# Designing a minibinder for a Phyllobacterium DUF982 protein

The target was a DUF982 domain-containing protein from Phyllobacterium.

Target sequence: MYEDYRSFPIVSVLQHGTTVHINSAYDAAQYILEQWPDEVAGPKLYICKAILLKCLAGECSAAVARVAFVEAAREAGIFMETMPRPEATGKTQRWYKSKPRRS

Starting binder: NNFSEEEKKEIRRIAEIRARAAGKIKRAKKNGEFSDEVFEEIKSEVPEKQREMVERLRNFSISELAEFIKDQLRLYAKAQ

In silico complex, binder last:
Amino acid sequence: MYEDYRSFPIVSVLQHGTTVHINSAYDAAQYILEQWPDEVAGPKLYICKAILLKCLAGECSAAVARVAFVEAAREAGIFMETMPRPEATGKTQRWYKSKPRRS
Amino acid sequence: NNFSEEEKKEIRRIAEIRARAAGKIKRAKKNGEFSDEVFEEIKSEVPEKQREMVERLRNFSISELAEFIKDQLRLYAKAQ
Repeated sequence: MYEDYRSFPIVSVLQHGTTVHINSAYDAAQYILEQWPDEVAGPKLYICKAILLKCLAGECSAAVARVAFVEAAREAGIFMETMPRPEATGKTQRWYKSKPRRS
Repeated sequence: NNFSEEEKKEIRRIAEIRARAAGKIKRAKKNGEFSDEVFEEIKSEVPEKQREMVERLRNFSISELAEFIKDQLRLYAKAQ
């Protein structure tokens, strides 16, 4: 599996009363593109974006991307420090979640 | 949006490369024309950095390829 699709431990973020679960570098990049609070940007987000681009290019590990995303989410005030037991669902689609058919 | 225009351009470029390669693989499989030779031609058209990802698409079903393409096009659209 390519690093940007590799699952990492769930990171949960809160936006406008909605909880979003991020499970990969791909999900993190898509979340930033789609939903990141426009008024919140800082050095942690800058670092996170650079790391996510490297992950998309296959040049950075999923674990490093997760740390960077958590740091950016904390900086933005949207990180949920504790999440008892969320299902790994409701995320952006991941290509490996479908059961492969024989072909 | 919090990605710079230069960063978004790179995201769009990667998504386009991935979607195009997956589309060619999917078409060849749908048409019954998929072979190792066809796959290696498709992979050779892709920049070196993206070839490992393309290799992982070799064994995707038509349905998985369609889902992957949809993801790349969504990423492309959001990086506009």

All structures and changes in binding described here were computed, and none was measured in a laboratory.

## The binder's N-terminal loop and helices 1 and 3

The first candidate, bearing F3L, was predicted to engage the target less tightly than the baseline, which was then the starting binder. F3, in the binder's N-terminal loop, had rested against target I32, L33 and K49. With leucine there, no reliable bound arrangement emerged, suggesting that a smaller aliphatic group could not replace the flat ring.

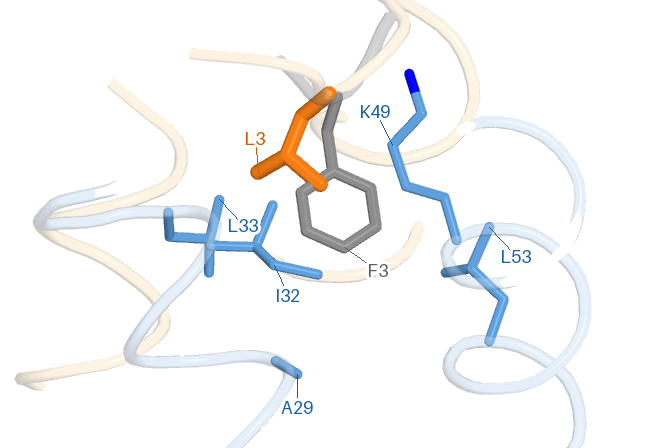
F3L overlaid on the baseline pose near target I32, L33 and K49, with the old side chain gray, the new one orange and target residues blue. The close-ups each come from a single predicted structure, whose polar contacts are dashed; the text follows the consensus of the predictions, so the two can differ.

Predicted binding after I11L, Q50F and R56H together was stronger. In helix 1, L11 kept the isoleucine's contacts with target L33 and L53. In helix 3, Q50 had only grazed target L56 and A57, whereas F50 settled against A57. Binder R56 had lain against target M1 and Y2, hydrogen bonding to the M1 backbone, while H56 met Y5 instead. No single change could be credited, and all three entered the baseline.

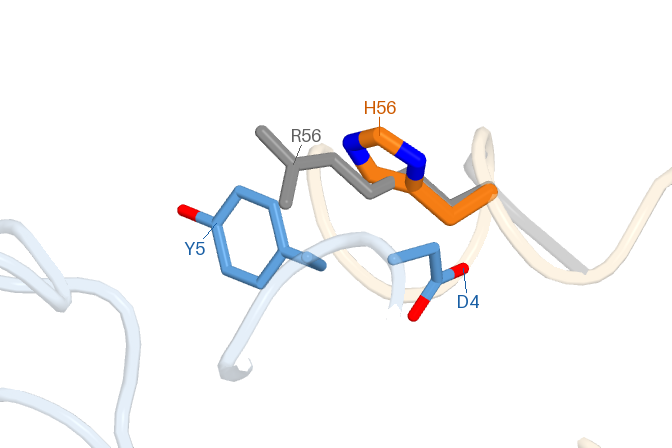
R56H beside target D4 and Y5, with the old binder overlaid on the new pose.

Introducing F3Y, E7L and L11A together was expected to weaken binding greatly. The model found no dependable pose. The changes added a hydroxyl to the ring at position 3, removed the salt bridge from binder E7 to target K49, and cut back the side chain that had reached target L33 and L53. Any of these could have been responsible.

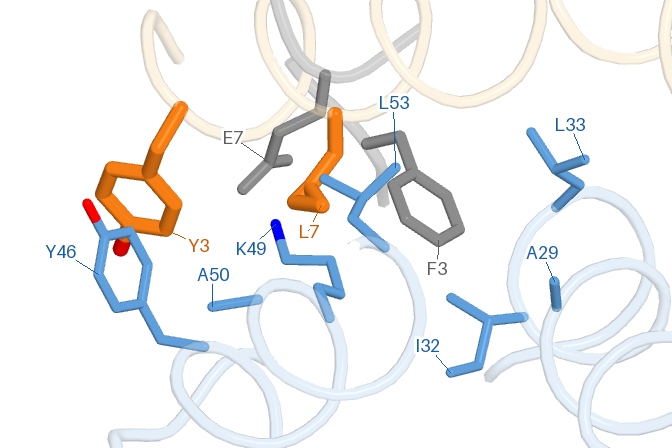
F3Y and E7L overlaid on the baseline pose near target I32, L33, K49 and L53.

F3K appeared to leave predicted affinity far lower, and the binder's placement became uncertain. Lysine brought a positive charge to a site made of target I32, L33 and the similarly charged K49, probably a poor exchange for a nonpolar ring.

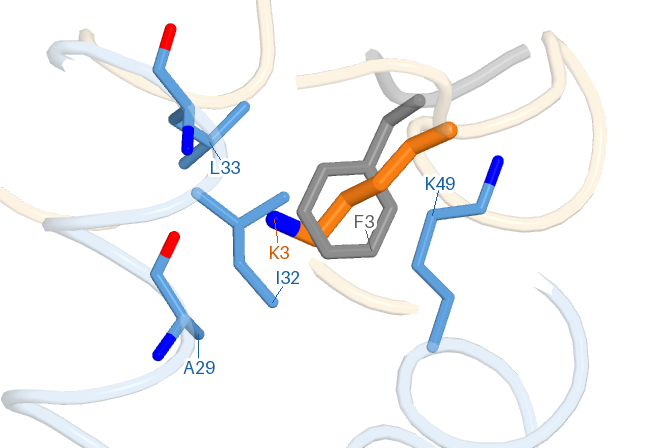
F3K overlaid on the baseline pose beside target I32, L33 and K49.

The candidate bearing F3V engaged the target far less tightly than the baseline in the model, again without a trustworthy pose. Valine is uncharged but short, and presumably could not cover the surface from target I32 to K49.

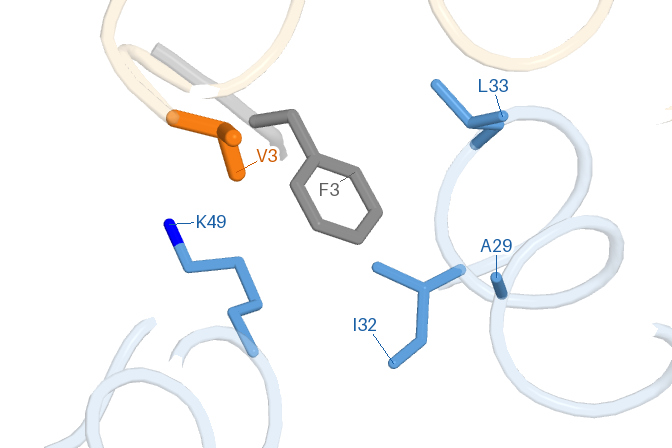
F3V overlaid on the baseline pose near target A29, I32, L33 and K49.

Computed binding after F3M was also much weaker, with no convincing placement. Methionine offers both length and nonpolar character, so the site around target I32 and L33 seemed to call for something more specific, probably the broad, rigid face of phenylalanine. The baseline kept F3.

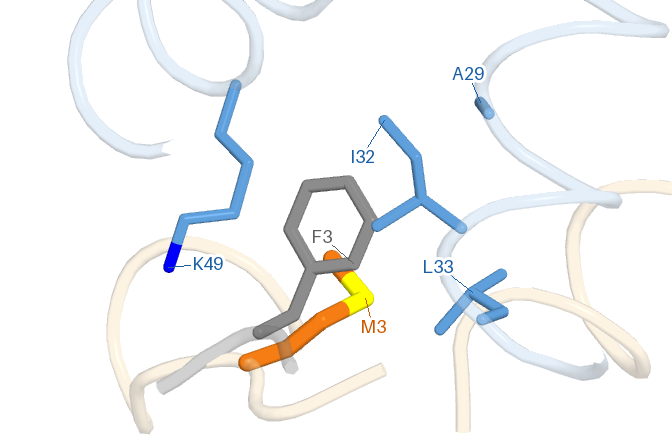
F3M overlaid on the baseline pose among target A29, I32, L33 and K49.

## Helix 4 and the surface around target Y26 and L33

Introducing L75M was predicted to improve binding. In the baseline, binder L75 in helix 4 touched target Y26, and methionine kept that contact while also reaching target L56. Its longer, flexible chain may have bridged the two nonpolar surfaces more easily. M75 was carried forward.

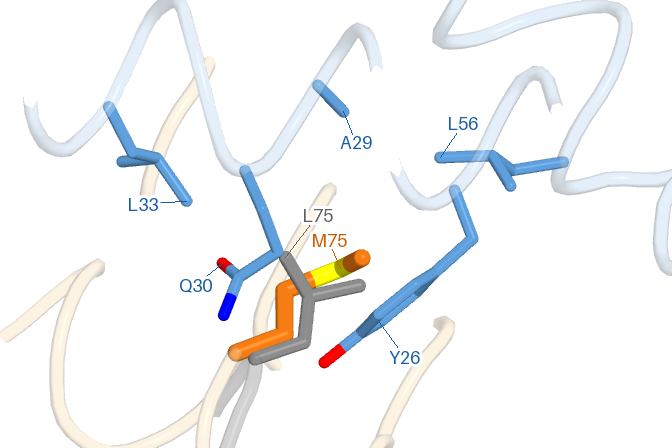
L75M with target Y26, A29, L33 and L56.

K78M seemed to leave modelled affinity lower. Binder K78 had lain against target E34, and methionine spread onto Q30 and L33 as well. However, binder N1 lost a hydrogen bond to the target L33 backbone, and binder M75 left target L56. Those losses, or the removal of a positive charge beside E34, may have outweighed the wider packing.

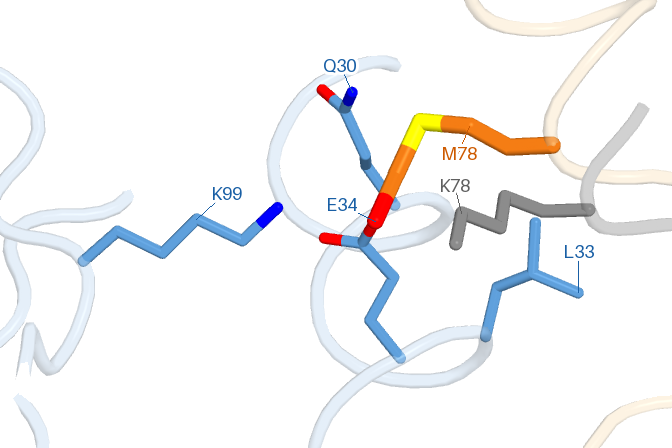
K78M next to target Q30, L33 and E34.

The candidate bearing L11V was predicted to hold the target far less tightly than the baseline. Binder L11 had spanned target L33 and L53, but the shorter valine reached only L53. Nearby, binder F3, E7 and K8 lost contact with target A29, L53 and L33, respectively. A shorter side chain here apparently loosened the whole patch.

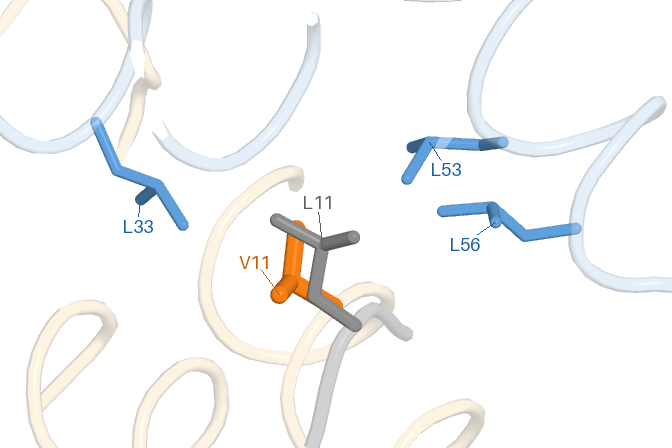
L11V facing target L33, L53 and L56.

Predicted binding after F68Y, D71S and K78N, all in helix 4, was weaker. Y68 added target D4 to the phenylalanine's contact with Y5. S71 kept the aspartate's packing and backbone hydrogen bond with target Y26, and N78 stayed against target E34 while hydrogen bonding to it and to Q30. These contacts did not explain the decline.

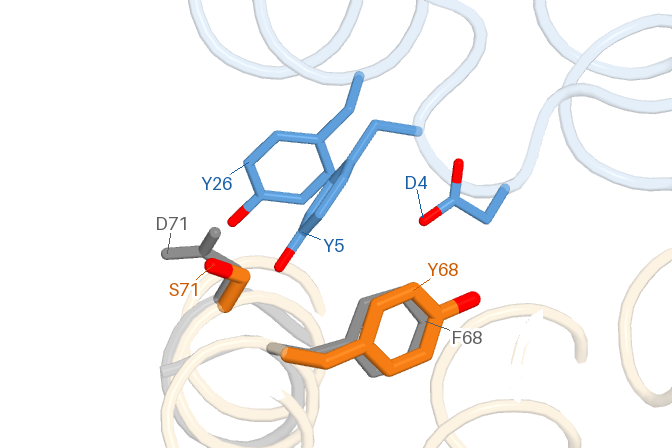
D71S and F68Y with target D4, Y5 and Y26.

Introducing F68Y alone was expected to leave binding about the same, and the baseline kept F68. The tyrosine again touched target D4 and Y5, and binder D71 gained Y5, but the contacts of binder N1 with target L33 and of binder M75 with target L56 disappeared. The hydroxyl thus seemed tolerable, pointing to D71S, K78N or the combination as the previous candidate's problem.

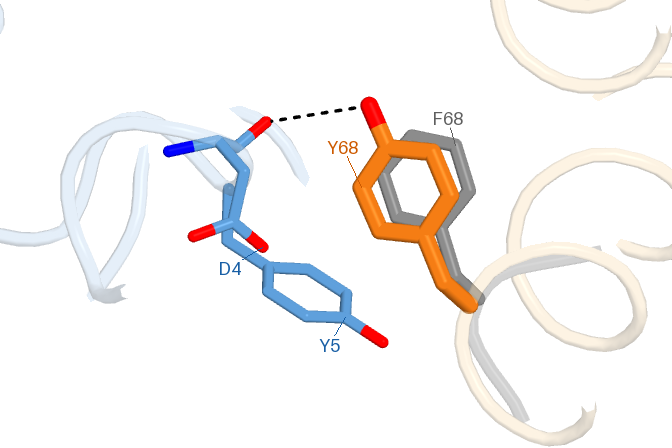
F68Y beside target D4 and Y5.

## Helices 3 and 1 along the target's N-terminus and L56

E52D appeared to leave predicted affinity lower. Binder E52, in helix 3, had only brushed target M1 and Y2, and the shorter aspartate brushed M1 alone. Binder N1 and M75 again lost their contacts with target L33 and L56. Since that had also happened with F68Y at no clear cost, the contacts gave little explanation.

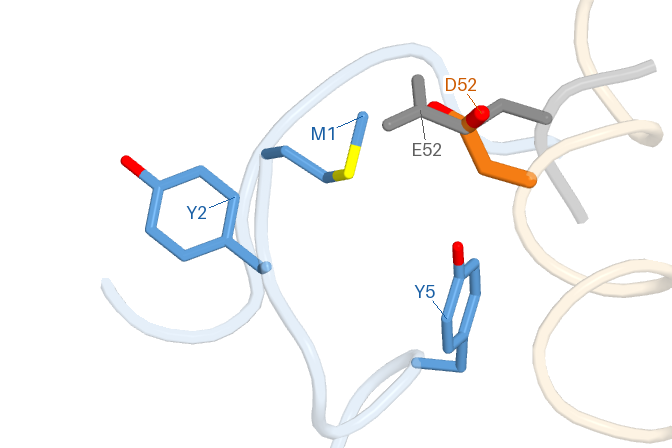
E52D near target M1, Y2 and Y5.

The candidate bearing I14M engaged the target less tightly than the baseline in the prediction. Binder I14, in helix 1, had sat against target L56, and methionine extended to L53 and A57 too. The binder shifted, however, and the same N1 and M75 contacts were lost. The longer chain may have been accommodated only by disturbing the fit elsewhere.

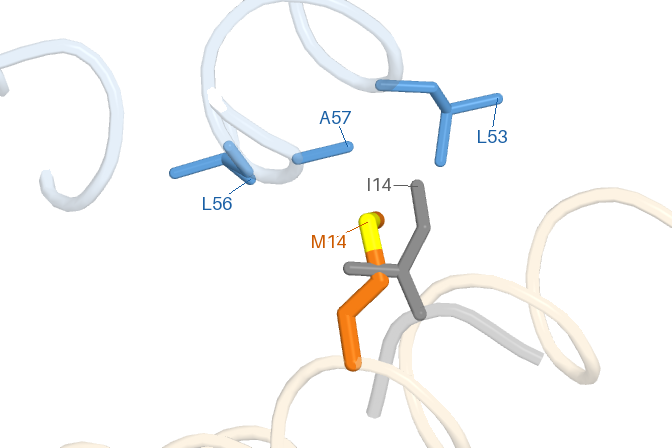
I14M against target L53, L56 and A57.

Computed binding after L11I, which restored the starting residue, was much stronger. Both side chains touched target L33 and L53, but the pose moved. Binder E52 now lay against target Y5, while binder H56 gained target D4 and a hydrogen bond to the Y5 backbone. Binder F3, K8 and F68 gave up target A29, L33 and Y5, respectively.

Isoleucine branches close to the backbone like valine but is a carbon longer, and that combination may have seated helix 1 more favorably. The result also suggested that the earlier three-change gain had come from Q50F, R56H or both. This candidate became the baseline.

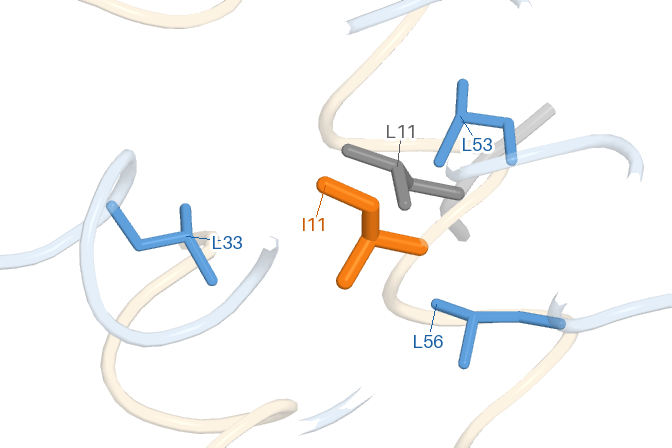
L11I with target L33, L53 and L56.

## Helices 4 and 1 near target Y2, E34 and L56

Introducing E64L was predicted to weaken binding greatly. Binder E64, in helix 4, had rested against target Y2, and with leucine the complex could not be modelled with confidence. The acidic group or the glutamate's shape may have mattered, though that packing contact alone did not account for so large an effect.

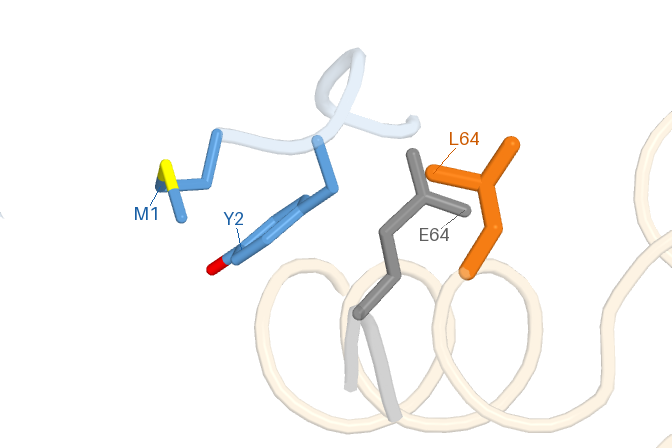
E64L overlaid on the baseline pose near target M1 and Y2.

Together, E64R, F68Y and K78M seemed to leave modelled affinity far lower. Binder E64 and F68 had both touched target Y2, whereas R64 found no steady partner and Y68 merely skimmed D4. M78 kept target E34 but traded L33 for Q30. Binder E52 and H56 lost their hold on target Y5, although binder F3 and K8 regained target A29 and L33. The grip on the target's N-terminal loop had apparently loosened, but no one change could be blamed.

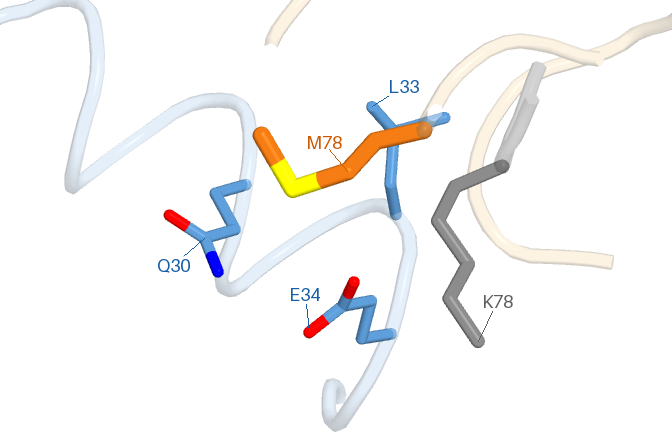
K78M beside target Q30, L33 and E34.

The candidate bearing R74N was predicted to engage the target far less tightly than the baseline. Binder R74 had stretched along target Q30 and Y96 and formed a salt bridge with E34. The short, neutral asparagine barely reached target Y26, and binder K78 also slipped off target L33. Both the reach and the charge of arginine probably mattered.

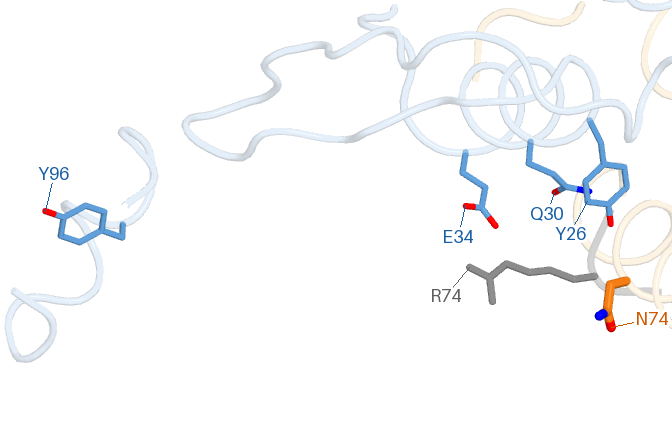
R74N among target Y26, Q30, E34 and Y96.

Predicted binding after I14V was much weaker. Valine still touched target L56, while binder M75 gained target A29 and binder K78 lost target L33. These small differences did not explain the size of the drop. With both a longer and a shorter replacement faring worse, the position seemed to need a close match in shape.

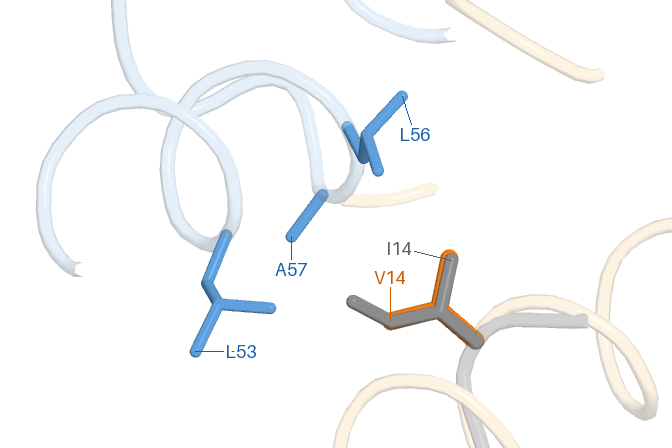
I14V near target L53, L56 and A57.

Introducing E67D was expected to weaken binding greatly. Binder E67, in helix 4, had lain against target M1 and Y2, but aspartate only grazed Y5, while binder I14 picked up target A57. Because the charge was unchanged, the likely cause was the loss of reach toward the target's N-terminus.

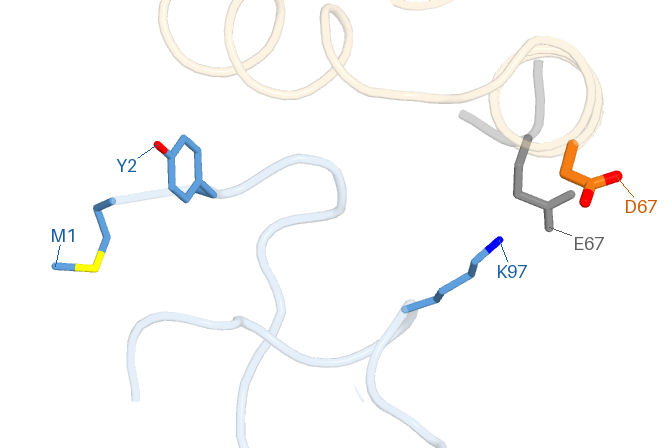
E67D near target M1, Y2 and K97.

## The whole interface

The best design was the baseline reached with L11I. It differed from the start by Q50F, R56H and L75M, and was predicted to bind far better, with a confidently modelled interface.

Final binder: NNFSEEEKKEIRRIAEIRARAAGKIKRAKKNGEFSDEVFEEIKSEVPEKFREMVEHLRNFSISELAEFIKDQLRMYAKAQ

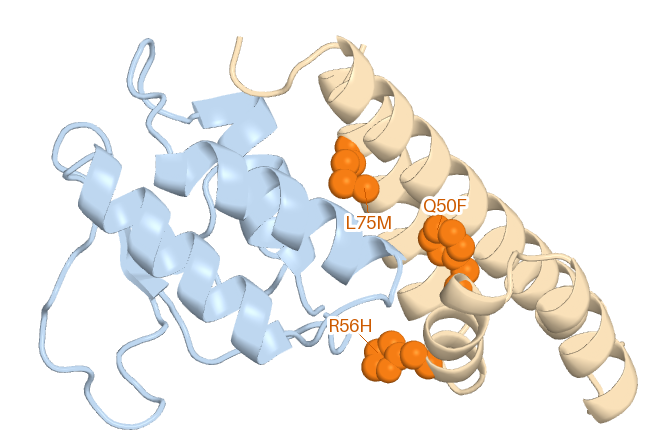
The final complex, with the target pale blue, the binder pale orange and side chains that differ from the start as orange spheres.

The predictions favored closely fitted nonpolar side chains over target I32, L33, L53 and L56: phenylalanine at binder position 3 and isoleucines at 11 and 14. They also favored methionine at 75 against target Y26, and a long, positive arginine at 74 paired with target E34, with lysine nearby at 78. Along the target's N-terminal loop, they favored glutamates at binder 64 and 67 against Y2. Binder F50 on target A57 and H56 on target D4 and Y5 belonged to the preferred design, though their separate contributions were unknown.

The changes to avoid, according to the predictions, were replacing binder F3, shortening the side chains at 11, 14, 52, 67 or 74, and putting leucine at 64. Extra contact was no guarantee of benefit, since methionine at 14 or 78 touched more of the target yet lowered predicted affinity.